The target was the DUF4376 domain-containing protein, with this sequence: MPSLSKHDPLAIMPATAENITKVADVMQSMLITSKGSLRYTAEDERRMNAILRTLTPGDSTSTTAWKMADNSFVTLTFEELRDLMTEADSLAGPRIVSVFSRAQMLKGKLEAGERVTMRDIASEAWS

The starting minibinder had this sequence: MSEEEREDEEKLFLVLVLWNLLKESKDEFSEFAKEIIEEEDEDEDDDDEEIEAEFWMRVMSTLKKEAMEYMRRFRRRRRRRR

This is the structural model for those sequences.
């Protein structure tokens, strides 16, 4: 057992530009919505639109279950799914911009010869 | 949803993403762990794989602990909103 300290192993693990890119790619598609964390890719949007066409507006018994980013399911009516998609559309652009900005800042540190660690990746919001 | 709830949920998701990334990059992690083992003045290969495995487990345990912490805080806040 090392006697040195309660060391944070993430703070000493160097991150690469590839690590930053991979995290950014995942975080870019994750939106924090009123219903929870939603993965919202172009494919997800297409599937949501297709499901909307199967639901009866105004019918509280006409629902679908949608899998959220944390693998939980939310049950949605036509109006709830439509409203969620509207919310997601409004969040998507700013999310892409903020994630790209964060990734560029971290990669810029690497290019300047500064050290970037896995703790640096984990310690700030990417929004 | 409050700003604090959004921050906690994002941190949880980020920690989970990082956890999966590190699982996929185990070879890169193993190379780094060898540098830590060398600093302990080990001259043989008797325990090198065991020490490396212990460090890996400490990294993954740290991420799991943080994920559980953010999840617990998020669930506590949701209950208070009732």

Every structure and every change in binding described here came from a computational model, not from measurement.

The first variant combined F32T, F55S and E66R, and predicted binding was weaker. In the starting binder, Phe32 lay against the target's Met13 and Pro14, Phe55 against its Pro9 and Ile12, and Glu66 formed a salt bridge with its Arg119. The variant could not be placed reliably, so its contacts were unknown. Stripping two rings from a nonpolar surface and reversing a paired charge could each have contributed.

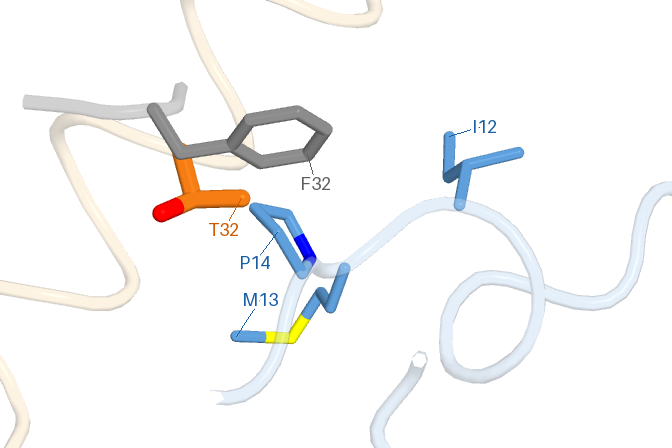
F32T beside the target's Ile12, Met13 and Pro14, with the variant laid onto the earlier pose, the old side chain gray, the new one orange and target residues blue. The close-ups each come from a single predicted structure, whose polar contacts are dashed; the text counts only contacts that most of the models share.

F13D with L63I, also made on the starting design, was predicted to stabilize the complex. In the binder's first helix, Asp13 kept the old ring's contacts with the target's Met27 and Met30, gave up its Ala69, and took over a hydrogen bond to its Ser37 from the binder's Glu9. In the second helix, Ile63 met the target's Leu10 just as leucine had. The serine may have made this a suitable spot for a polar group, though neither substitution was tested alone. Both were carried forward.

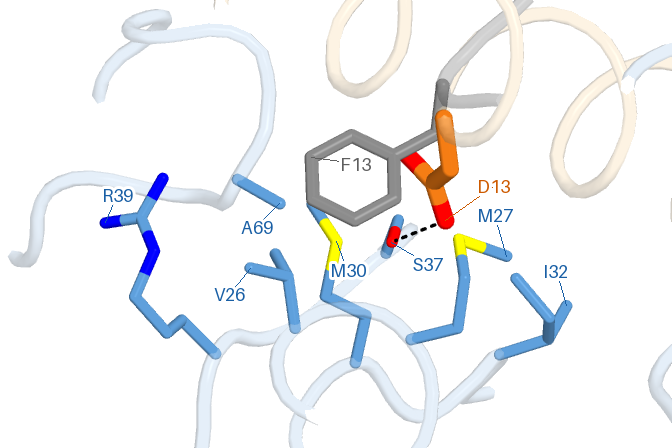
F13D among the target's Met27, Met30, Ser37 and Ala69.

With L18N, predicted affinity decreased sharply. The binder's Leu18 had rested on the target's Ala122, and no dependable pose emerged for the asparagine variant. The two side chains are similar in size, so the likely problem was polarity: an amide is costly to bury without hydrogen-bond partners. Leucine stayed.

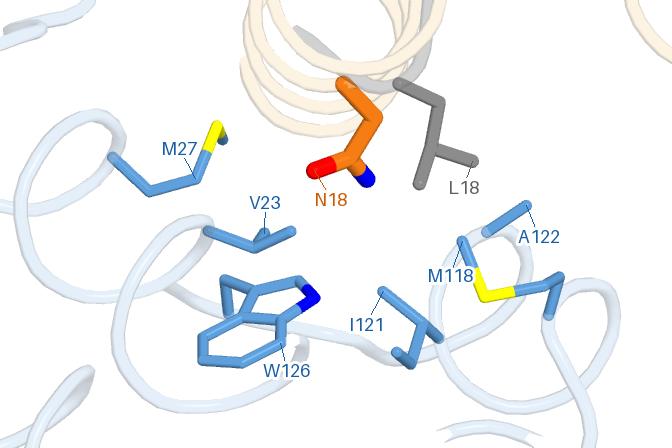
L18N, laid onto the earlier pose, near the target's Met118, Ile121 and Ala122.

E10D left predicted binding about the same. The shorter acid preserved the salt bridge to the target's Arg95, touched its Ala125 and hydrogen-bonded to the backbone of its Trp126 and Ser127. Meanwhile, the binder's Lys11 and Leu18 lost their contacts with the target's Ser123 and Ala122, respectively. Gains and losses may have canceled, and the substitution was not kept.

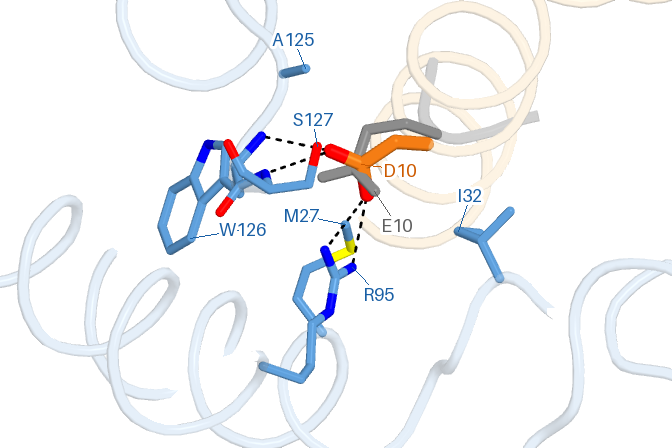
E10D with the target's Arg95, Ala125, Trp126 and Ser127.

R6K was computed to be neutral. Arginine and lysine both leaned on the target's Ile32, presumably through the hydrocarbon stretch that each carries ahead of its charge. The binder retained Arg6.

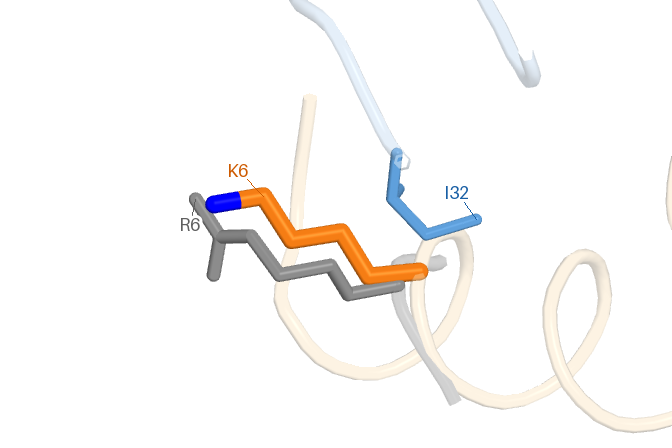
R6K next to the target's Ile32.

Together, E9R, V17L and E40I made little difference to predicted affinity. Arg9 still touched the target's Ile32 and gained a salt bridge to its Asp70, but lacked glutamate's hydrogen bond to the backbone of its Ser37. Leu17 met the same target residues as valine, namely Val23, Val26 and Met27, and Ile40 settled on the target's Leu4, which glutamate had only grazed. The binder's Asp13, however, lost the target's Met27. This looked like an even trade, and none of the three was adopted.

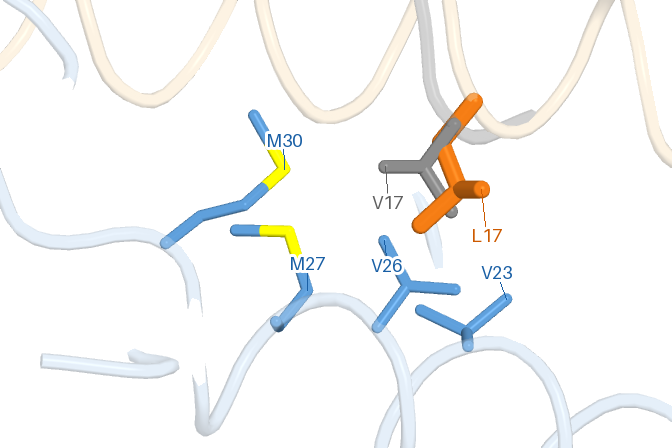
V17L facing the target's Val23, Val26, Met27 and Met30.

By the model, the V59I variant was about as likely to bind as the best design so far. Either side chain sat on the target's Pro9 and Met13, so the extra carbon apparently found little to do. A new hydrogen bond from the binder's Arg58 to the backbone of the target's His7 brought no evident benefit, and valine remained.

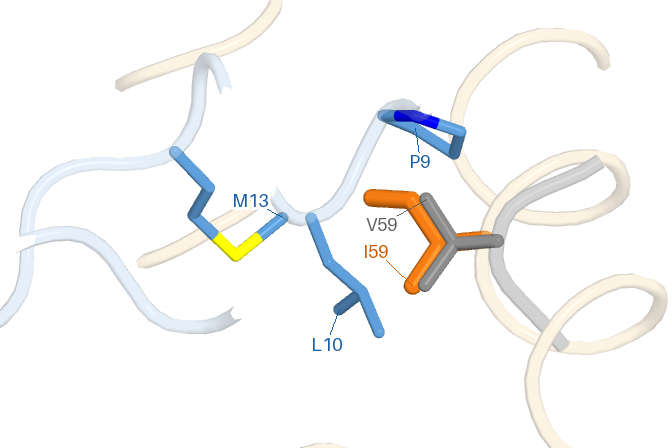
V59I beside the target's Pro9, Leu10 and Met13.

Next came F32W, and predicted affinity increased. Tryptophan touched the same target residues as phenylalanine: Ile12, Met13 and Pro14. Its broader ring probably covered that nonpolar patch more fully. Because this first-helix substitution came alone, the gain could be assigned to it, and it joined the best design so far.

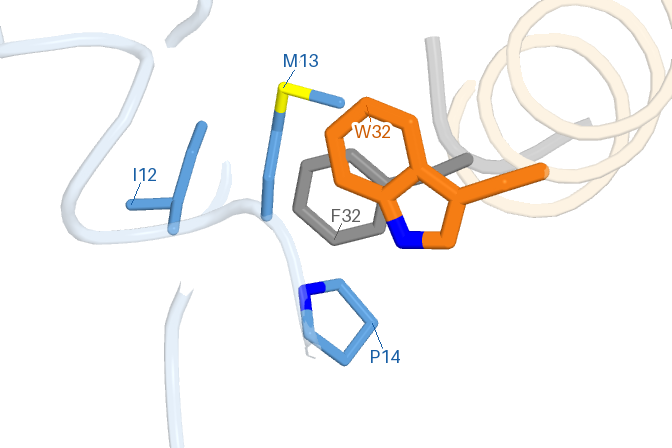
F32W against the target's Ile12, Met13 and Pro14.

The combination of V15W, V17A and Y70I was computed to be strongly favorable. The binder's Val15 had made no lasting contact, whereas Trp15 reached both Leu10 and Ala122 of the target. Ala17 kept the target's Val26 and Met27 while letting go of its Val23 and Met30, and binder position 70 stayed off the interface. Elsewhere, the binder's Leu21, Phe29 and Thr62 picked up the target's Val23, Met118 and Leu10, respectively. Perhaps tryptophan filled a gap while alanine let the helix settle closer, but their shares could not be separated. All three were kept.

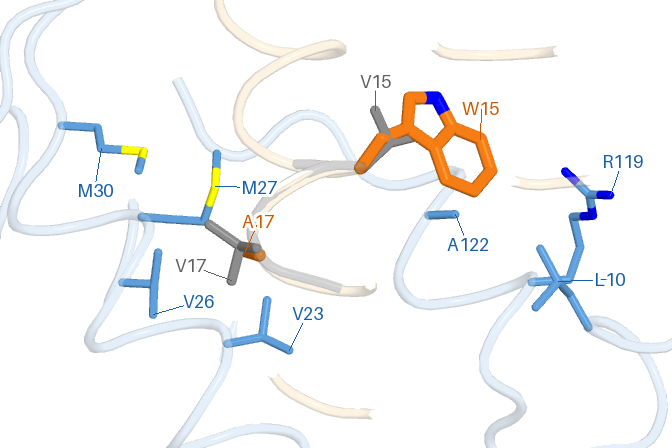
V17A and V15W with the target's Leu10, Val26, Met27 and Ala122.

L16I with E40Q produced no appreciable change in predicted binding. Binder residue 16 only brushed the target's Ala69 in either form, and Gln40 exchanged a contact with the target's Ser3 for a hydrogen bond to the backbone of its Pro2. Both positions seemed peripheral, and neither substitution was retained.

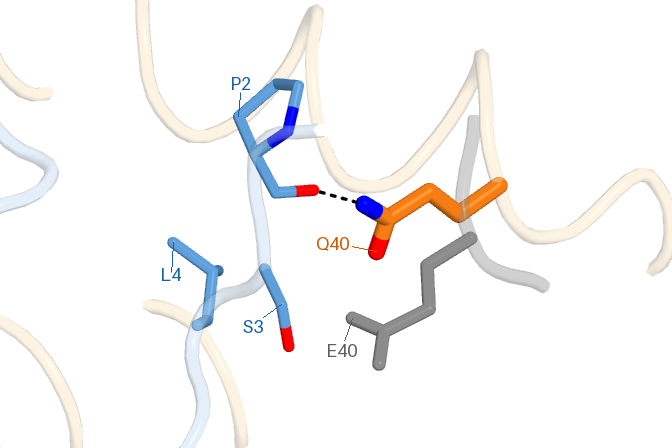
E40Q near the target's Pro2, Ser3 and Leu4.

The pair L21T and L22M was predicted to destabilize the complex. The binder's Leu21 had spanned the target's Asn19, Lys22, Val23 and Met118. Threonine kept the first three and hydrogen-bonded to the backbone of that valine, but no longer reached the methionine. The binder's Met22 pressed on the target's Met13, which leucine had only skimmed, while the binder's Val59 lost that same partner. Leucine's nonpolar reach at position 21 may have been worth more than the new bond. The pair was dropped.

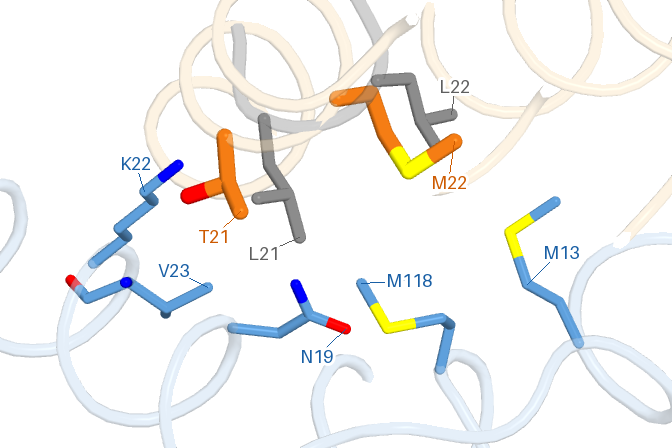
L21T and L22M among the target's Met13, Asn19, Lys22, Val23 and Met118.

After E24H, predicted binding was weaker. The binder's Glu24 had lain at the edge of contact with the target's Lys22, and histidine found no consistent partner. Removing a negative charge near that lysine may have cost some attraction. The binder's Leu21 and Phe29 also came away from the target's Met118, suggesting a shift along the helix. Glutamate stayed.

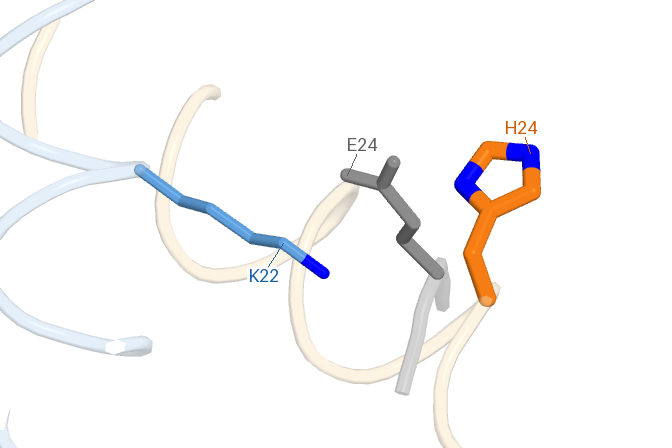
E24H beside the target's Lys22.

A variant carrying E10Y, L12H and L14V was less likely to bind, by the model. Tyr10 spread over the target's Met27, Ile32, Arg95 and Ser127 but lacked glutamate's hydrogen bond to that serine's backbone. His12 lost leucine's faint contact with the target's Asp70. Val14 still met the target's Met27, Ala122 and Trp126, yet fell short of its Ile121. Underfilling that hydrophobic pocket was a plausible cause, though not an isolated one, and all three were discarded.

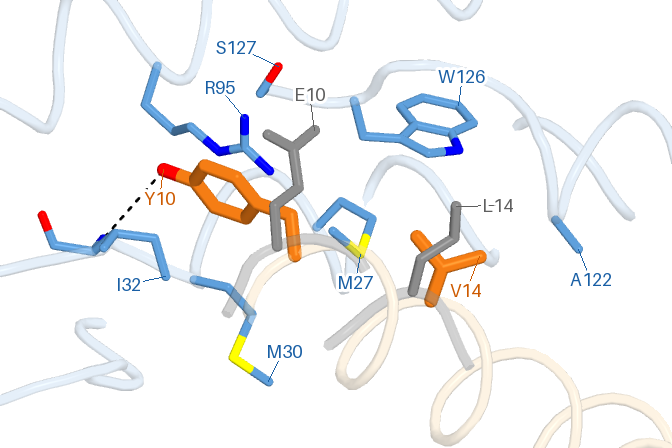
E10Y and L14V with the target's Met27, Arg95, Ala122 and Trp126.

For E9D, F55M and E66A together, predicted affinity decreased greatly. The binder's Phe55 had nestled among the target's Leu4, Pro9, Ile12 and Met13, and methionine held none of them. Binder residue 9 moved from the target's Ile32 to its Ser37, and Ala66 removed an acid that had hovered near the target's Arg119. The binder's Glu28 also drew close to a like charge, the target's Glu18. Several losses probably added up, and the variant was set aside.

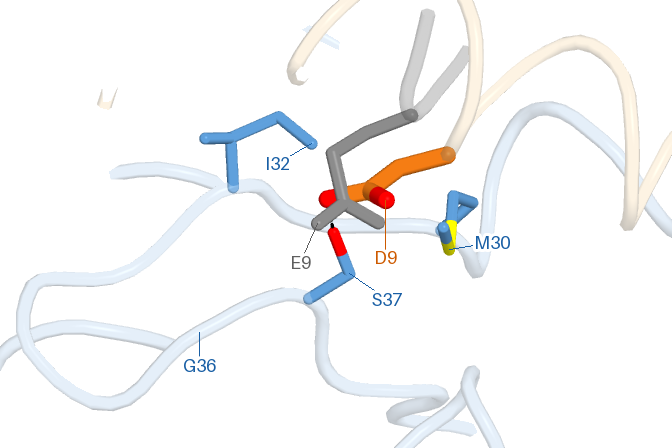
E9D near the target's Ile32, Gly36 and Ser37.

E10M with I36L was computed to be neither favorable nor unfavorable. Met10 stayed against the target's Met27 and touched its Ser127 without the former hydrogen bond, while Leu36 lost isoleucine's contact with the target's Leu4. A charge at binder position 10 therefore seemed dispensable. The best design so far was unchanged.

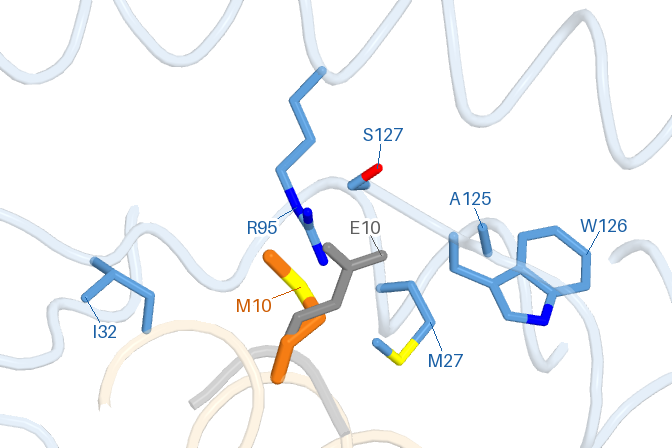
E10M beside the target's Met27, Arg95 and Ser127.

On its own, F55M was predicted to destabilize the complex. Methionine held the target's Leu4 but lost its Pro9, Ile12 and Met13, suggesting that a flexible chain could not replace a broad, flat ring here. The penalty was smaller than when E9D and E66A came along, so one or both of those probably added to the earlier loss. The binder kept Phe55.

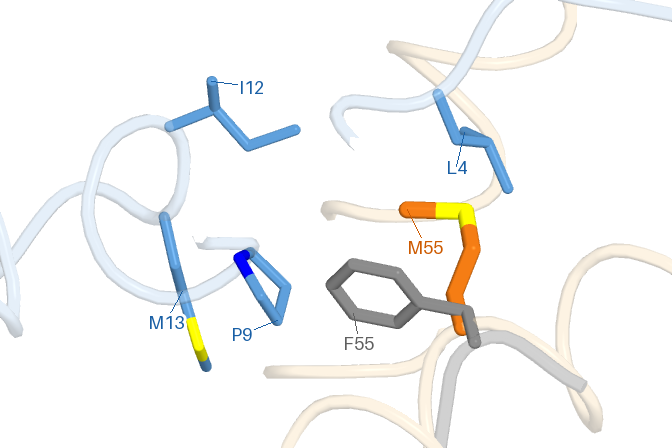
F55M among the target's Leu4, Pro9, Ile12 and Met13.

With E9L and R76E, predicted binding was stronger. Leu9 kept the contact with the target's Ile32 and added its Gly36, a surface that plausibly suited a nonpolar side chain. Binder residue 76 made no regular contact before or after, so any effect it had was not explained by contacts. The binder's Glu66 regained its salt bridge to the target's Arg119, and the binder's Arg58 hydrogen-bonded to the backbone of the target's Lys6, although the binder's Glu10 lost its bond to the target's Ser127. Both substitutions were kept.

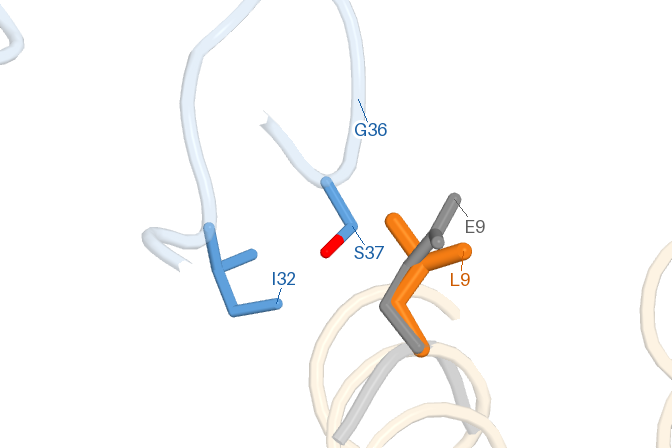
E9L with the target's Ile32, Gly36 and Ser37.

That variant was the best overall, carrying E9L, F13D, V15W, V17A, F32W, L63I, Y70I and R76E, and its predicted binding was far stronger than at the start. Its sequence was: MSEEEREDLEKLDLWLALWNLLKESKDEFSEWAKEIIEEEDEDEDDDDEEIEAEFWMRVMSTIKKEAMEIMRRFRERRRRRR

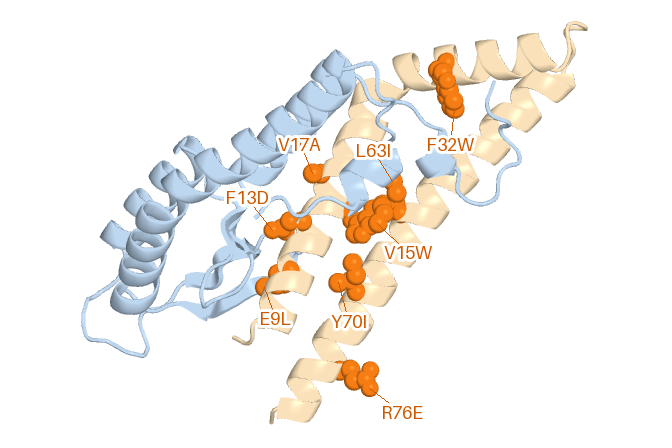
The whole final complex, with the target pale blue, the binder pale orange and side chains that differ from the start as orange spheres.

So what did the predictions favor against this target? Mostly, they favored a long nonpolar face on the binder's first helix. Leucines at 14, 18 and 21 covered the region around the target's Val23, Met27, Met118 and Ile121, and Leu9 extended that face to its Ile32. Tryptophan at 15 and alanine at 17 were favored as part of one combination. The target's patch from Pro9 to Pro14 called for aromatic rings, with single substitutions supporting tryptophan at binder position 32 and phenylalanine at 55.

Polar groups fitted where they had partners: the binder's Asp13 with the target's Ser37, Glu66 with its Arg119, and possibly Glu24 near its Lys22. Binder positions 6, 10, 40 and 59 tolerated some change without predicted gain. The predictions argued against asparagine at 18, histidine at 24 and losing the ring at 55. Less certainly, since these came in groups, they also argued against shortening the leucines at 14 and 21 or removing the acid at 66.